The surface this nanobody covers combines helix and loop, with leucines and aromatic rings lying among charged side chains and stretches of exposed backbone. It belongs to a four helix bundle protein from a Saprospiraceae bacterium.

Target sequence: MIEKMHFGYERLFVWKEAKSLTVAIYELTRSFPEDEKFGLSSQLRRSIASVTYNLAEGSTRVTKREQARFVEIAFGSLIESASQLDVAKDLFYLDIESHKSLKMKYVKLSHQIIRYRKGILQREDIT

Starting nanobody (VHH): QVQLQESGGGLVQAGGSLRLSCAASGITFRFALLAWYRQTPGKQRERIAIIGSGGQTKYVDSVKGRFTISRDDAKNTMYLQMNSLIPEDTAVYYCNLRIILNLRGYNFWGRGTQVTVSS

The two are predicted to dock like this:
Amino acid sequence: MIEKMHFGYERLFVWKEAKSLTVAIYELTRSFPEDEKFGLSSQLRRSIASVTYNLAEGSTRVTKREQARFVEIAFGSLIESASQLDVAKDLFYLDIESHKSLKMKYVKLSHQIIRYRKGILQREDIT
Amino acid sequence: QVQLQESGGGLVQAGGSLRLSCAASGITFRFALLAWYRQTPGKQRERIAIIGSGGQTKYVDSVKGRFTISRDDAKNTMYLQMNSLIPEDTAVYYCNLRIILNLRGYNFWGRGTQVTVSS
């Protein structure tokens, strides 16, 4: 079966994992208090989505230097998002065991992003 | 299909005690955040106590030292022990359950139970 793919990032494993986590955070934050709608809920959604979006944008860049730069931005966004998730736990917006489970997914994705960046930098630049 | 049912409310004299219970069906408490909220007419619902699966708790200042939240996960039941009650504690008390299942957050509410504290 021929899969219809329009953009290269659609085959990128780290992008797929980041997108899956982004959707999970959107669903999680629906349960957060209404007074966080423009606070922690919005911040968490924005930071995790930024991982997904920067991985996609980086995949379109011509040079390995530019590709790696966007992957580094994605990594920074993931760390920011993990910190916001820690705050959500301390505020009792999610349980400590649920936080632990999600945090492990964040850690796994961080390692995948690190490996992806290394792969980009080890490629020969063909300009 | 998830239901939370409060019980143990009623009329009590100031200085008295009540113990509220919240029983769940259709879902288990494992890994859930459990909370008690209360609401007086004309005011927003206020979270007064919360307990995590590890037993960690948090209370609003107005109930600290007087109210104790607890959970019995084997019985799928949460409790609120309310001591030294004052007329200002008069409210409808709601059970709340927050949980992540399959990476989705859920937030369930009970129907509420009335607590009335007479002076």
């Amino acid at each position: 079966m021929i899969e219809k793919m329009h953009f290269g990032y659609e085959r990128l494993f780290v992008w797929k994992e980041a997108k899956s986590l982004t959707v999970a955070i959107y669903e999680l934050t629906r349960s957060f208090p209404e007074d966080e709608k423009f606070g922690l809920s919005s911040q968490l959604r924005r930071s995790i989505a930024s991982v997904t979006y920067n991985l996609a944008e980086g995949s379109t860049r011509v040079t390995k230097r530019e590709q790696a730069r966007f992957v580094e931005i994605a990594f920074g966004s993931l760390i920011e998002s993990a910190s916001q998730l820690d705050v959500a736990k301390d505020l009792f917006y999610l349980d400590i065991e649920s936080h632990k489970s999600l945090k492990m997914k964040y850690v796994k994705l961080s390692h995948q992003i690190i490996r992806y960046r290394k792969g980009i930098l080890q490629r020969e630049d063909i300009t | 299909q998830v239901q939370l049912q409060e019980s143990g409310g009623g009329l009590v004299q100031a200085g008295g005690s009540l113990r509220l219970s919240c029983a769940a069906s259709g879902i288990t408490f494992r890994f859930a955040l459990l909370a008690w909220y209360r609401q007086t007419p004309g005011k927003q619902r206020e979270r007064i106590a919360i307990i995590g699966s590890g037993g960690q708790t948090k209370y609003v200042d107005s109930v600290k030292g007087r109210f104790t939240i607890s959970r019995d996960d084997a019985k799928n039941t949460m409790y609120l022990q309310m001591n030294s009650l004052i007329p200002e504690d008069t409210a409808v008390y709601y059970c709340n359950l927050r949980i992540i299942l399959n990476l989705r957050g859920y937030n369930f509410w009970g129907r509420g139970t009335q607590v009335t504290v007479s002076s």

Every structure and change in binding described here is predicted, not measured. Residues are numbered sequentially along each chain, without an antibody numbering scheme. Each candidate makes substitutions in the parent sequence, the best binder so far.

The first candidate pairs p.Leu33Gln in CDR1 with p.Leu103Ile in CDR3 and is far inferior by the score. In the parent sequence, Leu33 rests on the target loop from Phe92 to Asp95, while Leu103 meets target Ala24 and Lys105. The candidate cannot be placed reliably on the target, and neither substitution can be singled out.

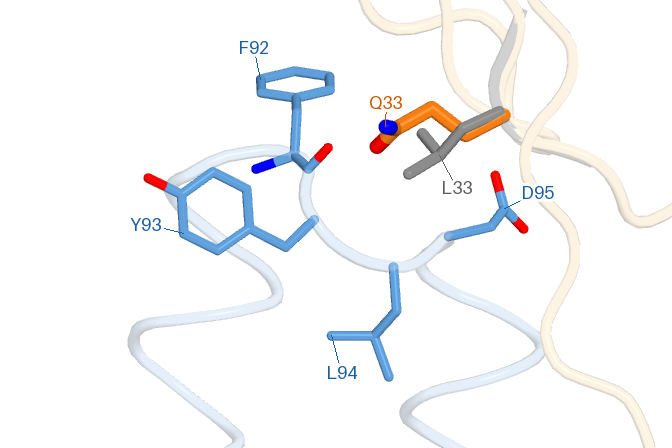
The p.Leu33Gln substitution is overlaid on the parent pose, with the old side chain gray, the new one orange and target Phe92 to Asp95 blue. The close-ups each come from a single predicted structure, whose polar contacts are dashed; the discussion ignores those that don't recur across predictions.

Combining p.Phe31Lys and p.Leu33Asn in CDR1 gives a candidate predicted to bind more tightly. Lys31 lies against target Glu97, as the phenylalanine did. Asn33 trades much of leucine's packing for hydrogen bonds to the backbone of target Phe92 and Leu94. A short amide may suit this loop well enough to offset the loss of binder Ser53's bonds to target Asp95. Both substitutions are carried forward.

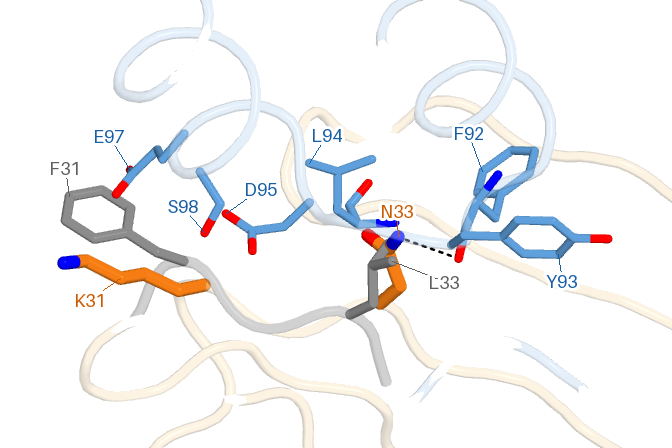
Substitutions p.Leu33Asn and p.Phe31Lys appear beside target Phe92, Leu94, Asp95 and Glu97.

In CDR3, p.Ile100Val with p.Leu103Asp is superior by the score. Val100 keeps contact with target Leu28 and Ser98. Where Leu103 had come to merely graze the surface, Asp103 sits against target Ala24 and forms a salt bridge with Lys105. Binder Gly105 also gains a backbone hydrogen bond with target Glu27. These polar contacts plausibly explain the gain, and both substitutions join the parent sequence.

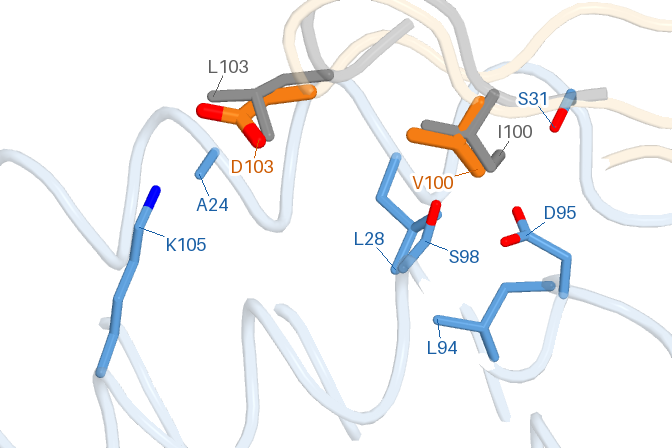
Target Ala24, Leu28, Ser98 and Lys105 are drawn with p.Ile100Val and p.Leu103Asp.

Another CDR3 pair, p.Asp103Met and p.Tyr106Gly, is predicted to bind more weakly. Methionine touches target Leu102 and Lys105 but cannot form the salt bridge, and the backbone bond to target Glu27 disappears. Binder position 106 only skims target Ser31 either way, though a glycine could loosen the loop.

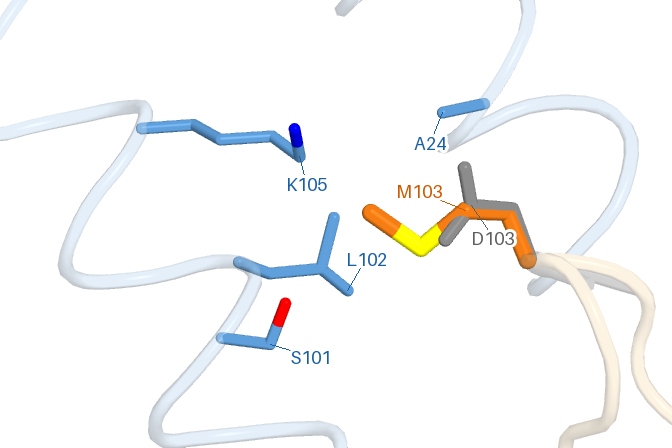
The p.Asp103Met substitution is shown near target Ala24, Leu102 and Lys105.

With p.Val100Ser and p.Asn107Pro, also in CDR3, the candidate is far inferior by the score. No dependable binding mode emerges. Serine may be too small and polar to replace valine against target Leu28, or proline may distort the backbone where Asn107 brushed target Ser31.

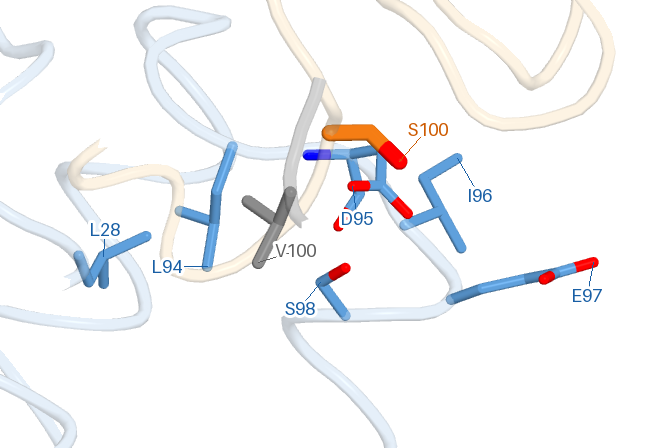
Overlaid on the parent pose, p.Val100Ser appears with target Leu28, Leu94 and Ser98.

Pairing p.Ile51Leu in CDR2 with p.Gly105Arg in CDR3 is predicted to make the nanobody bind far more weakly. Ile51 hardly reached target Phe92, whereas Gly105 bonded backbone to backbone with target Glu27. Such a close approach may leave little room for arginine, though the candidate's placement is too uncertain to tell.

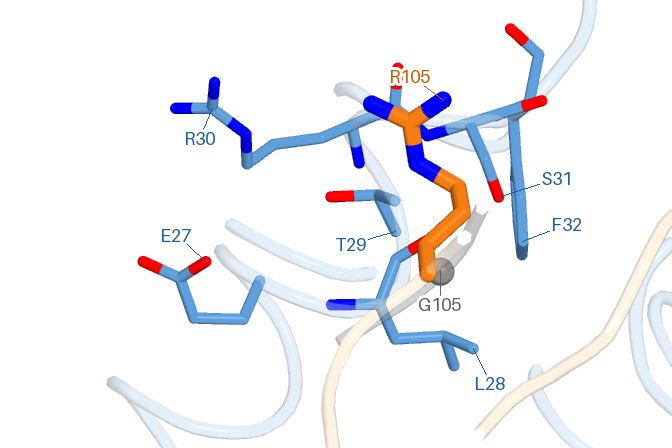
The p.Gly105Arg substitution is laid onto the parent pose alongside target Glu27 to Phe32.

On its own, p.Ser53Val in CDR2 is inferior by the score. Serine was hydrogen bonded to the backbone of target Ile96, while valine simply leans on target Asp95. The salt bridge from binder Arg30 to target Glu97 also goes. A hydroxyl seems to suit this polar edge better than a hydrophobic branch.

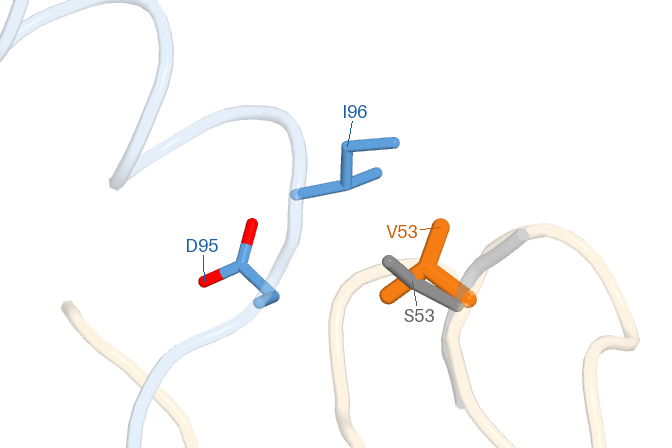
Target Asp95 and Ile96 are shown beside p.Ser53Val.

A candidate carrying p.Ile50Trp in CDR2 and p.Asp103Ser in CDR3 is predicted to bind more weakly. Tryptophan contacts target Phe92 as isoleucine did, but Ser103 loses the salt bridge to target Lys105, and binder Arg30 loses its own to Glu97. As with methionine, the result is consistent with a preference for negative charge at binder position 103.

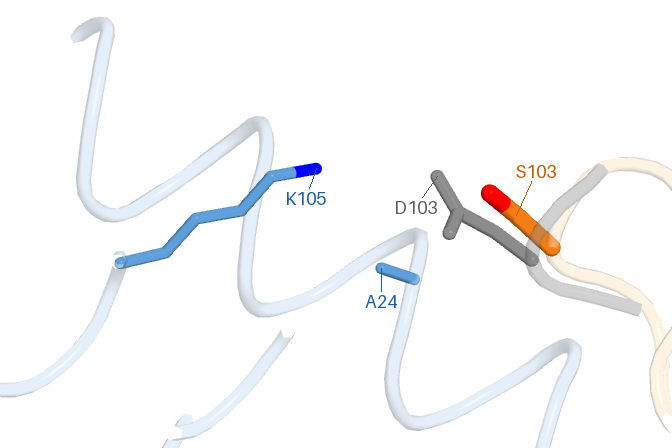
The p.Asp103Ser substitution appears with target Ala24 and Lys105.

The CDR3 substitutions p.Arg98Leu and p.Gly105Tyr are together far inferior by the score. The model finds no convincing complex. Arg98 lay against target Tyr93 and donated a hydrogen bond to the Ser31 backbone, which a leucine side chain cannot do. Tyrosine may also crowd the approach to target Glu27.

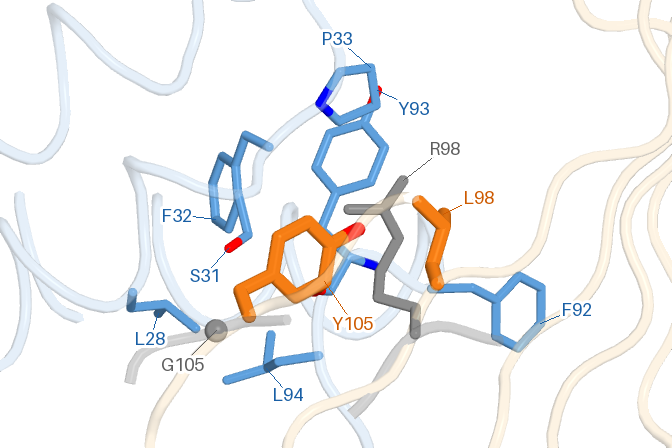
Substitutions p.Gly105Tyr and p.Arg98Leu are drawn with target Leu28, Ser31, Pro33 and Tyr93.

Introducing p.Ile50Arg in CDR2 and p.Asn107Arg in CDR3 yields a candidate predicted to bind far more weakly. Arg50 stays on target Phe92 and bonds to the Leu91 backbone. Arg107 turns a faint touch into packing against target Ser31, a bond to the Phe32 backbone and a salt bridge with Glu34. These added contacts do not explain the result.

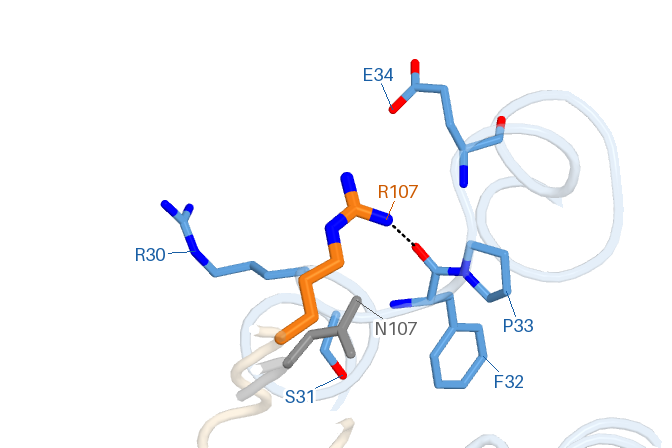
Target Ser31, Phe32 and Glu34 are shown around p.Asn107Arg.

The single CDR2 substitution p.Ile51Thr is about level by the score. Isoleucine only grazed target Phe92, and threonine makes no lasting contact, so this position seems peripheral. A close approach between the like charges of binder Arg104 and target Arg30 disappears without evident benefit. The parent sequence stays.

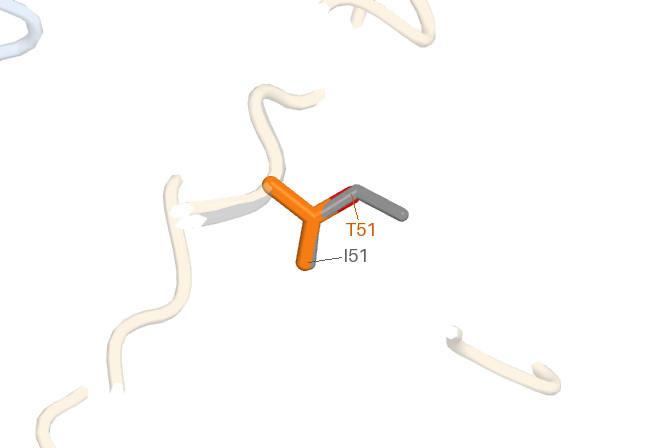
The p.Ile51Thr substitution has no target residue near enough to draw.

Alone, p.Asn107Val in CDR3 is superior by the score. Valine settles against target Ser31, which asparagine scarcely reached. A compact, branched side chain apparently fits this spot, and Val107 enters the parent sequence.

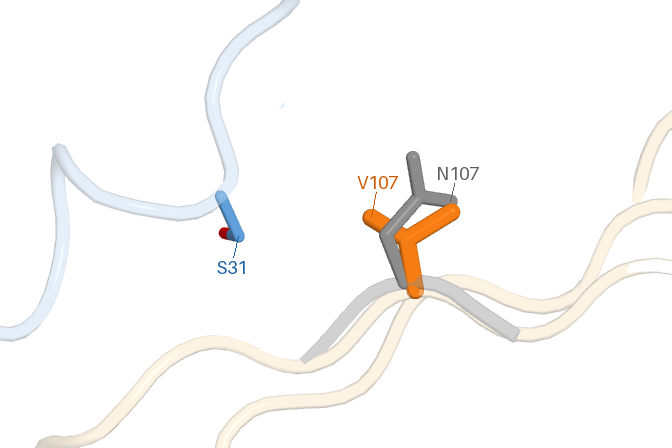
Target Ser31 is drawn next to p.Asn107Val.

With p.Gln56Met in CDR2 and p.Arg98Met in CDR3, the nanobody is predicted to bind far more weakly. Met56 preserves contact with target Phe92. Met98 keeps target Tyr93 but gives up arginine's contact with Pro33 and its bond to the Ser31 backbone, making it the likelier cause.

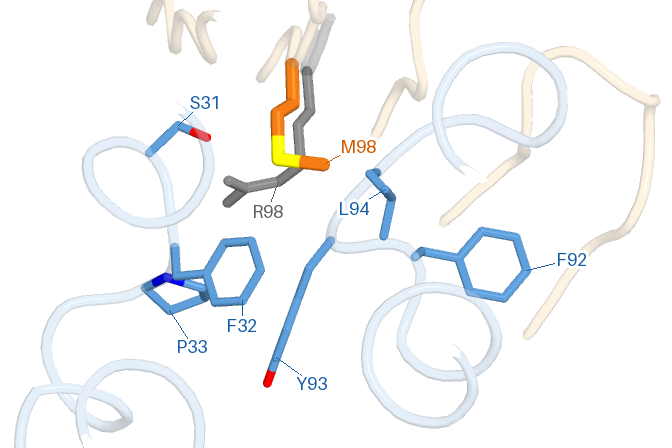
The p.Arg98Met substitution is shown with target Ser31, Pro33 and Tyr93.

The combination of p.Arg30Val in CDR1 and p.Ile50Arg in CDR2 is far inferior by the score. Valine forfeits the salt bridge to target Glu97, and binder Asn33 slips off target Asp95. Arg50 again reaches the target's Leu91 backbone, but burying a charge beside Phe92 may cost more than that bond returns.

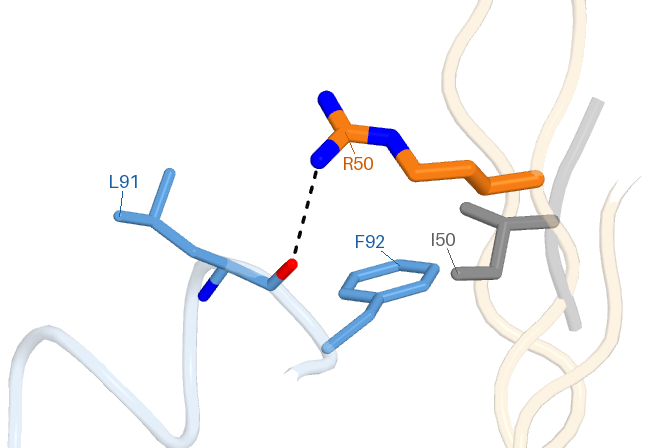
Target Leu91 and Phe92 appear beside p.Ile50Arg.

Adding p.Gly54Arg in CDR2 alongside the CDR3 reversion p.Val107Asn gives a candidate predicted to bind more weakly. Arg54 lies on target Ile96, which glycine hardly touched, and pairs with Glu97. Binder Arg30 loses that same partner, so the salt bridge is only exchanged. New contacts from binder Lys31 to target Asp95 and Ser98 apparently fail to offset the losses, which include valine's packing on target Ser31.

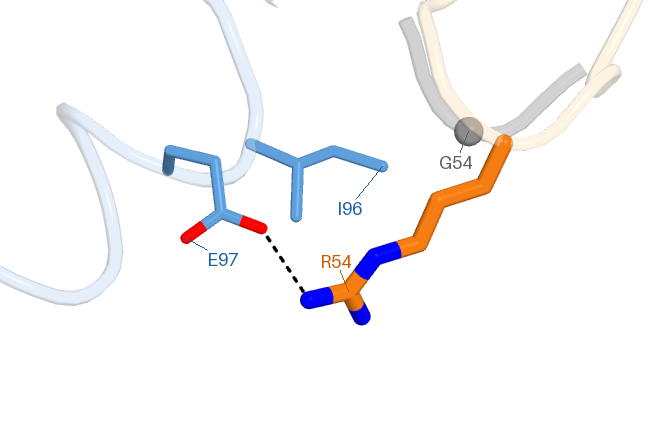
The p.Gly54Arg substitution is drawn with target Ile96 and Glu97.

Together, p.Gln56Tyr in CDR2 and p.Val107Ser in CDR3 are far inferior by the score. Tyrosine still meets target Phe92, but serine barely reaches target Ser31, and binder Arg30 parts from target Glu97. Those losses may contribute, though they do not clearly account for so large a drop.

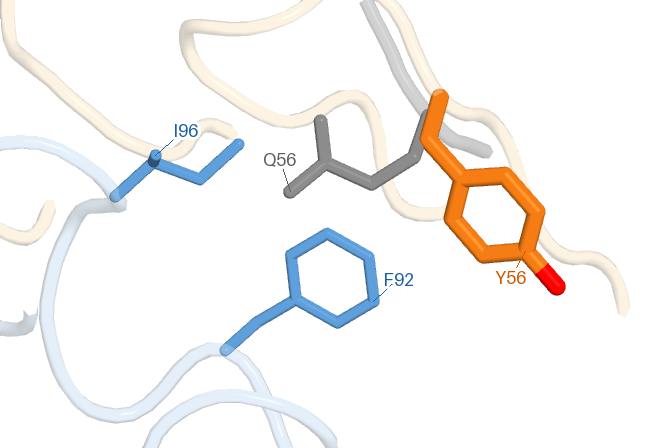
Target Phe92 and Ile96 are shown near p.Gln56Tyr.

The CDR1 reversion p.Lys31Phe is predicted to bind more weakly. Phenylalanine makes firmer contact with target Glu97 than lysine now does, yet binder Arg30's salt bridge to that residue is lost. Lysine may help by keeping positive charge near the target's acidic Asp95 and Glu97.

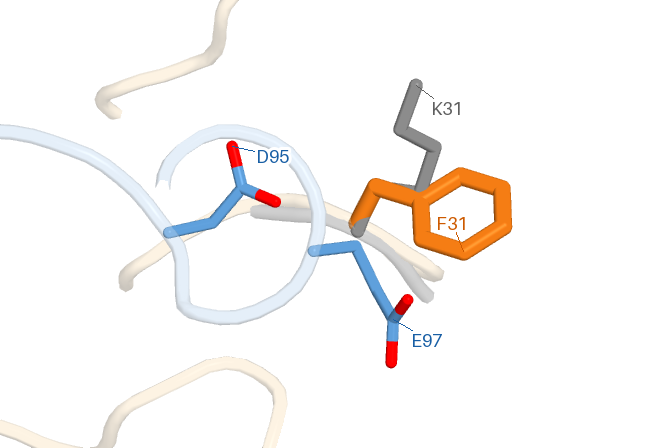
The p.Lys31Phe substitution appears alongside target Asp95 and Glu97.

A candidate with p.Lys31Ala in CDR1 and p.Arg98Lys in CDR3 is far inferior by the score. Its position on the target is unresolved. Alanine removes a positive charge near target Asp95 and Glu97. Lys98 retains its charge but lacks arginine's flat guanidinium group, which may be needed to bond to target Ser31 while resting on Pro33 and Tyr93.

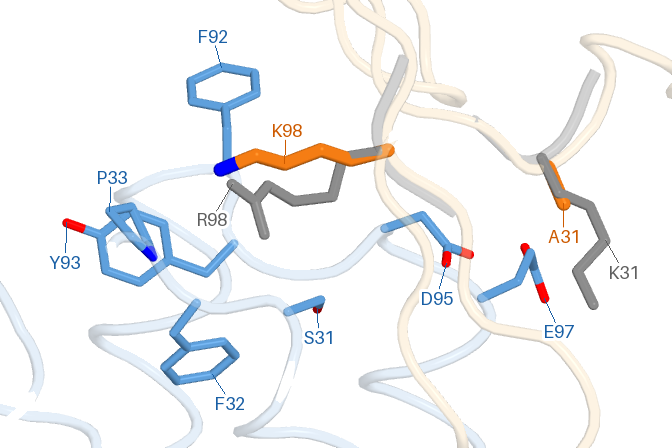
Substitutions p.Arg98Lys and p.Lys31Ala are shown with target Ser31, Pro33, Tyr93, Asp95 and Glu97.

The best design overall carries p.Phe31Lys, p.Leu33Asn, p.Ile100Val, p.Leu103Asp and p.Asn107Val. It is far superior to the starting nanobody by the score, and its interface is predicted with moderate confidence.

Final sequence: QVQLQESGGGLVQAGGSLRLSCAASGITFRKANLAWYRQTPGKQRERIAIIGSGGQTKYVDSVKGRFTISRDDAKNTMYLQMNSLIPEDTAVYYCNLRIVLNDRGYVFWGRGTQVTVSS

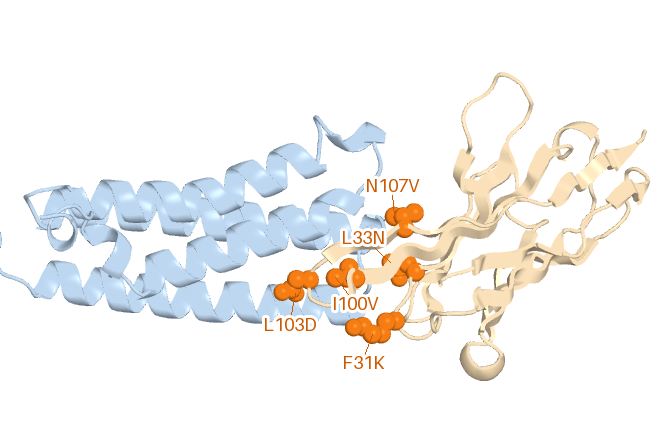
The whole complex shows the target in pale blue and the binder in pale orange, with side chains that differ from the start as orange spheres.

Against this target, the predictions favor a binder that hydrogen bonds to exposed backbone: a short amide at position 33 for target Phe92 and Leu94, arginine at 98 for target Ser31, and glycine at 105 for target Glu27. They favor modestly sized packing groups, with binder Val100 on target Leu28 and Leu94, Val107 on Ser31, and Ile50 joining Gln56 and Lys58 around Phe92. Matching charges complete the modelled interface, with binder Asp103 facing target Lys105, Arg104 facing Glu27, and Arg30 and Lys31 near Glu97.

The predictions disfavor phenylalanine at binder position 31 and valine at 53. On the less direct evidence of paired substitutions, they also argue against replacing Arg98, neutralizing Asp103, enlarging Gly105 or putting arginine at position 50, even where that adds a contact.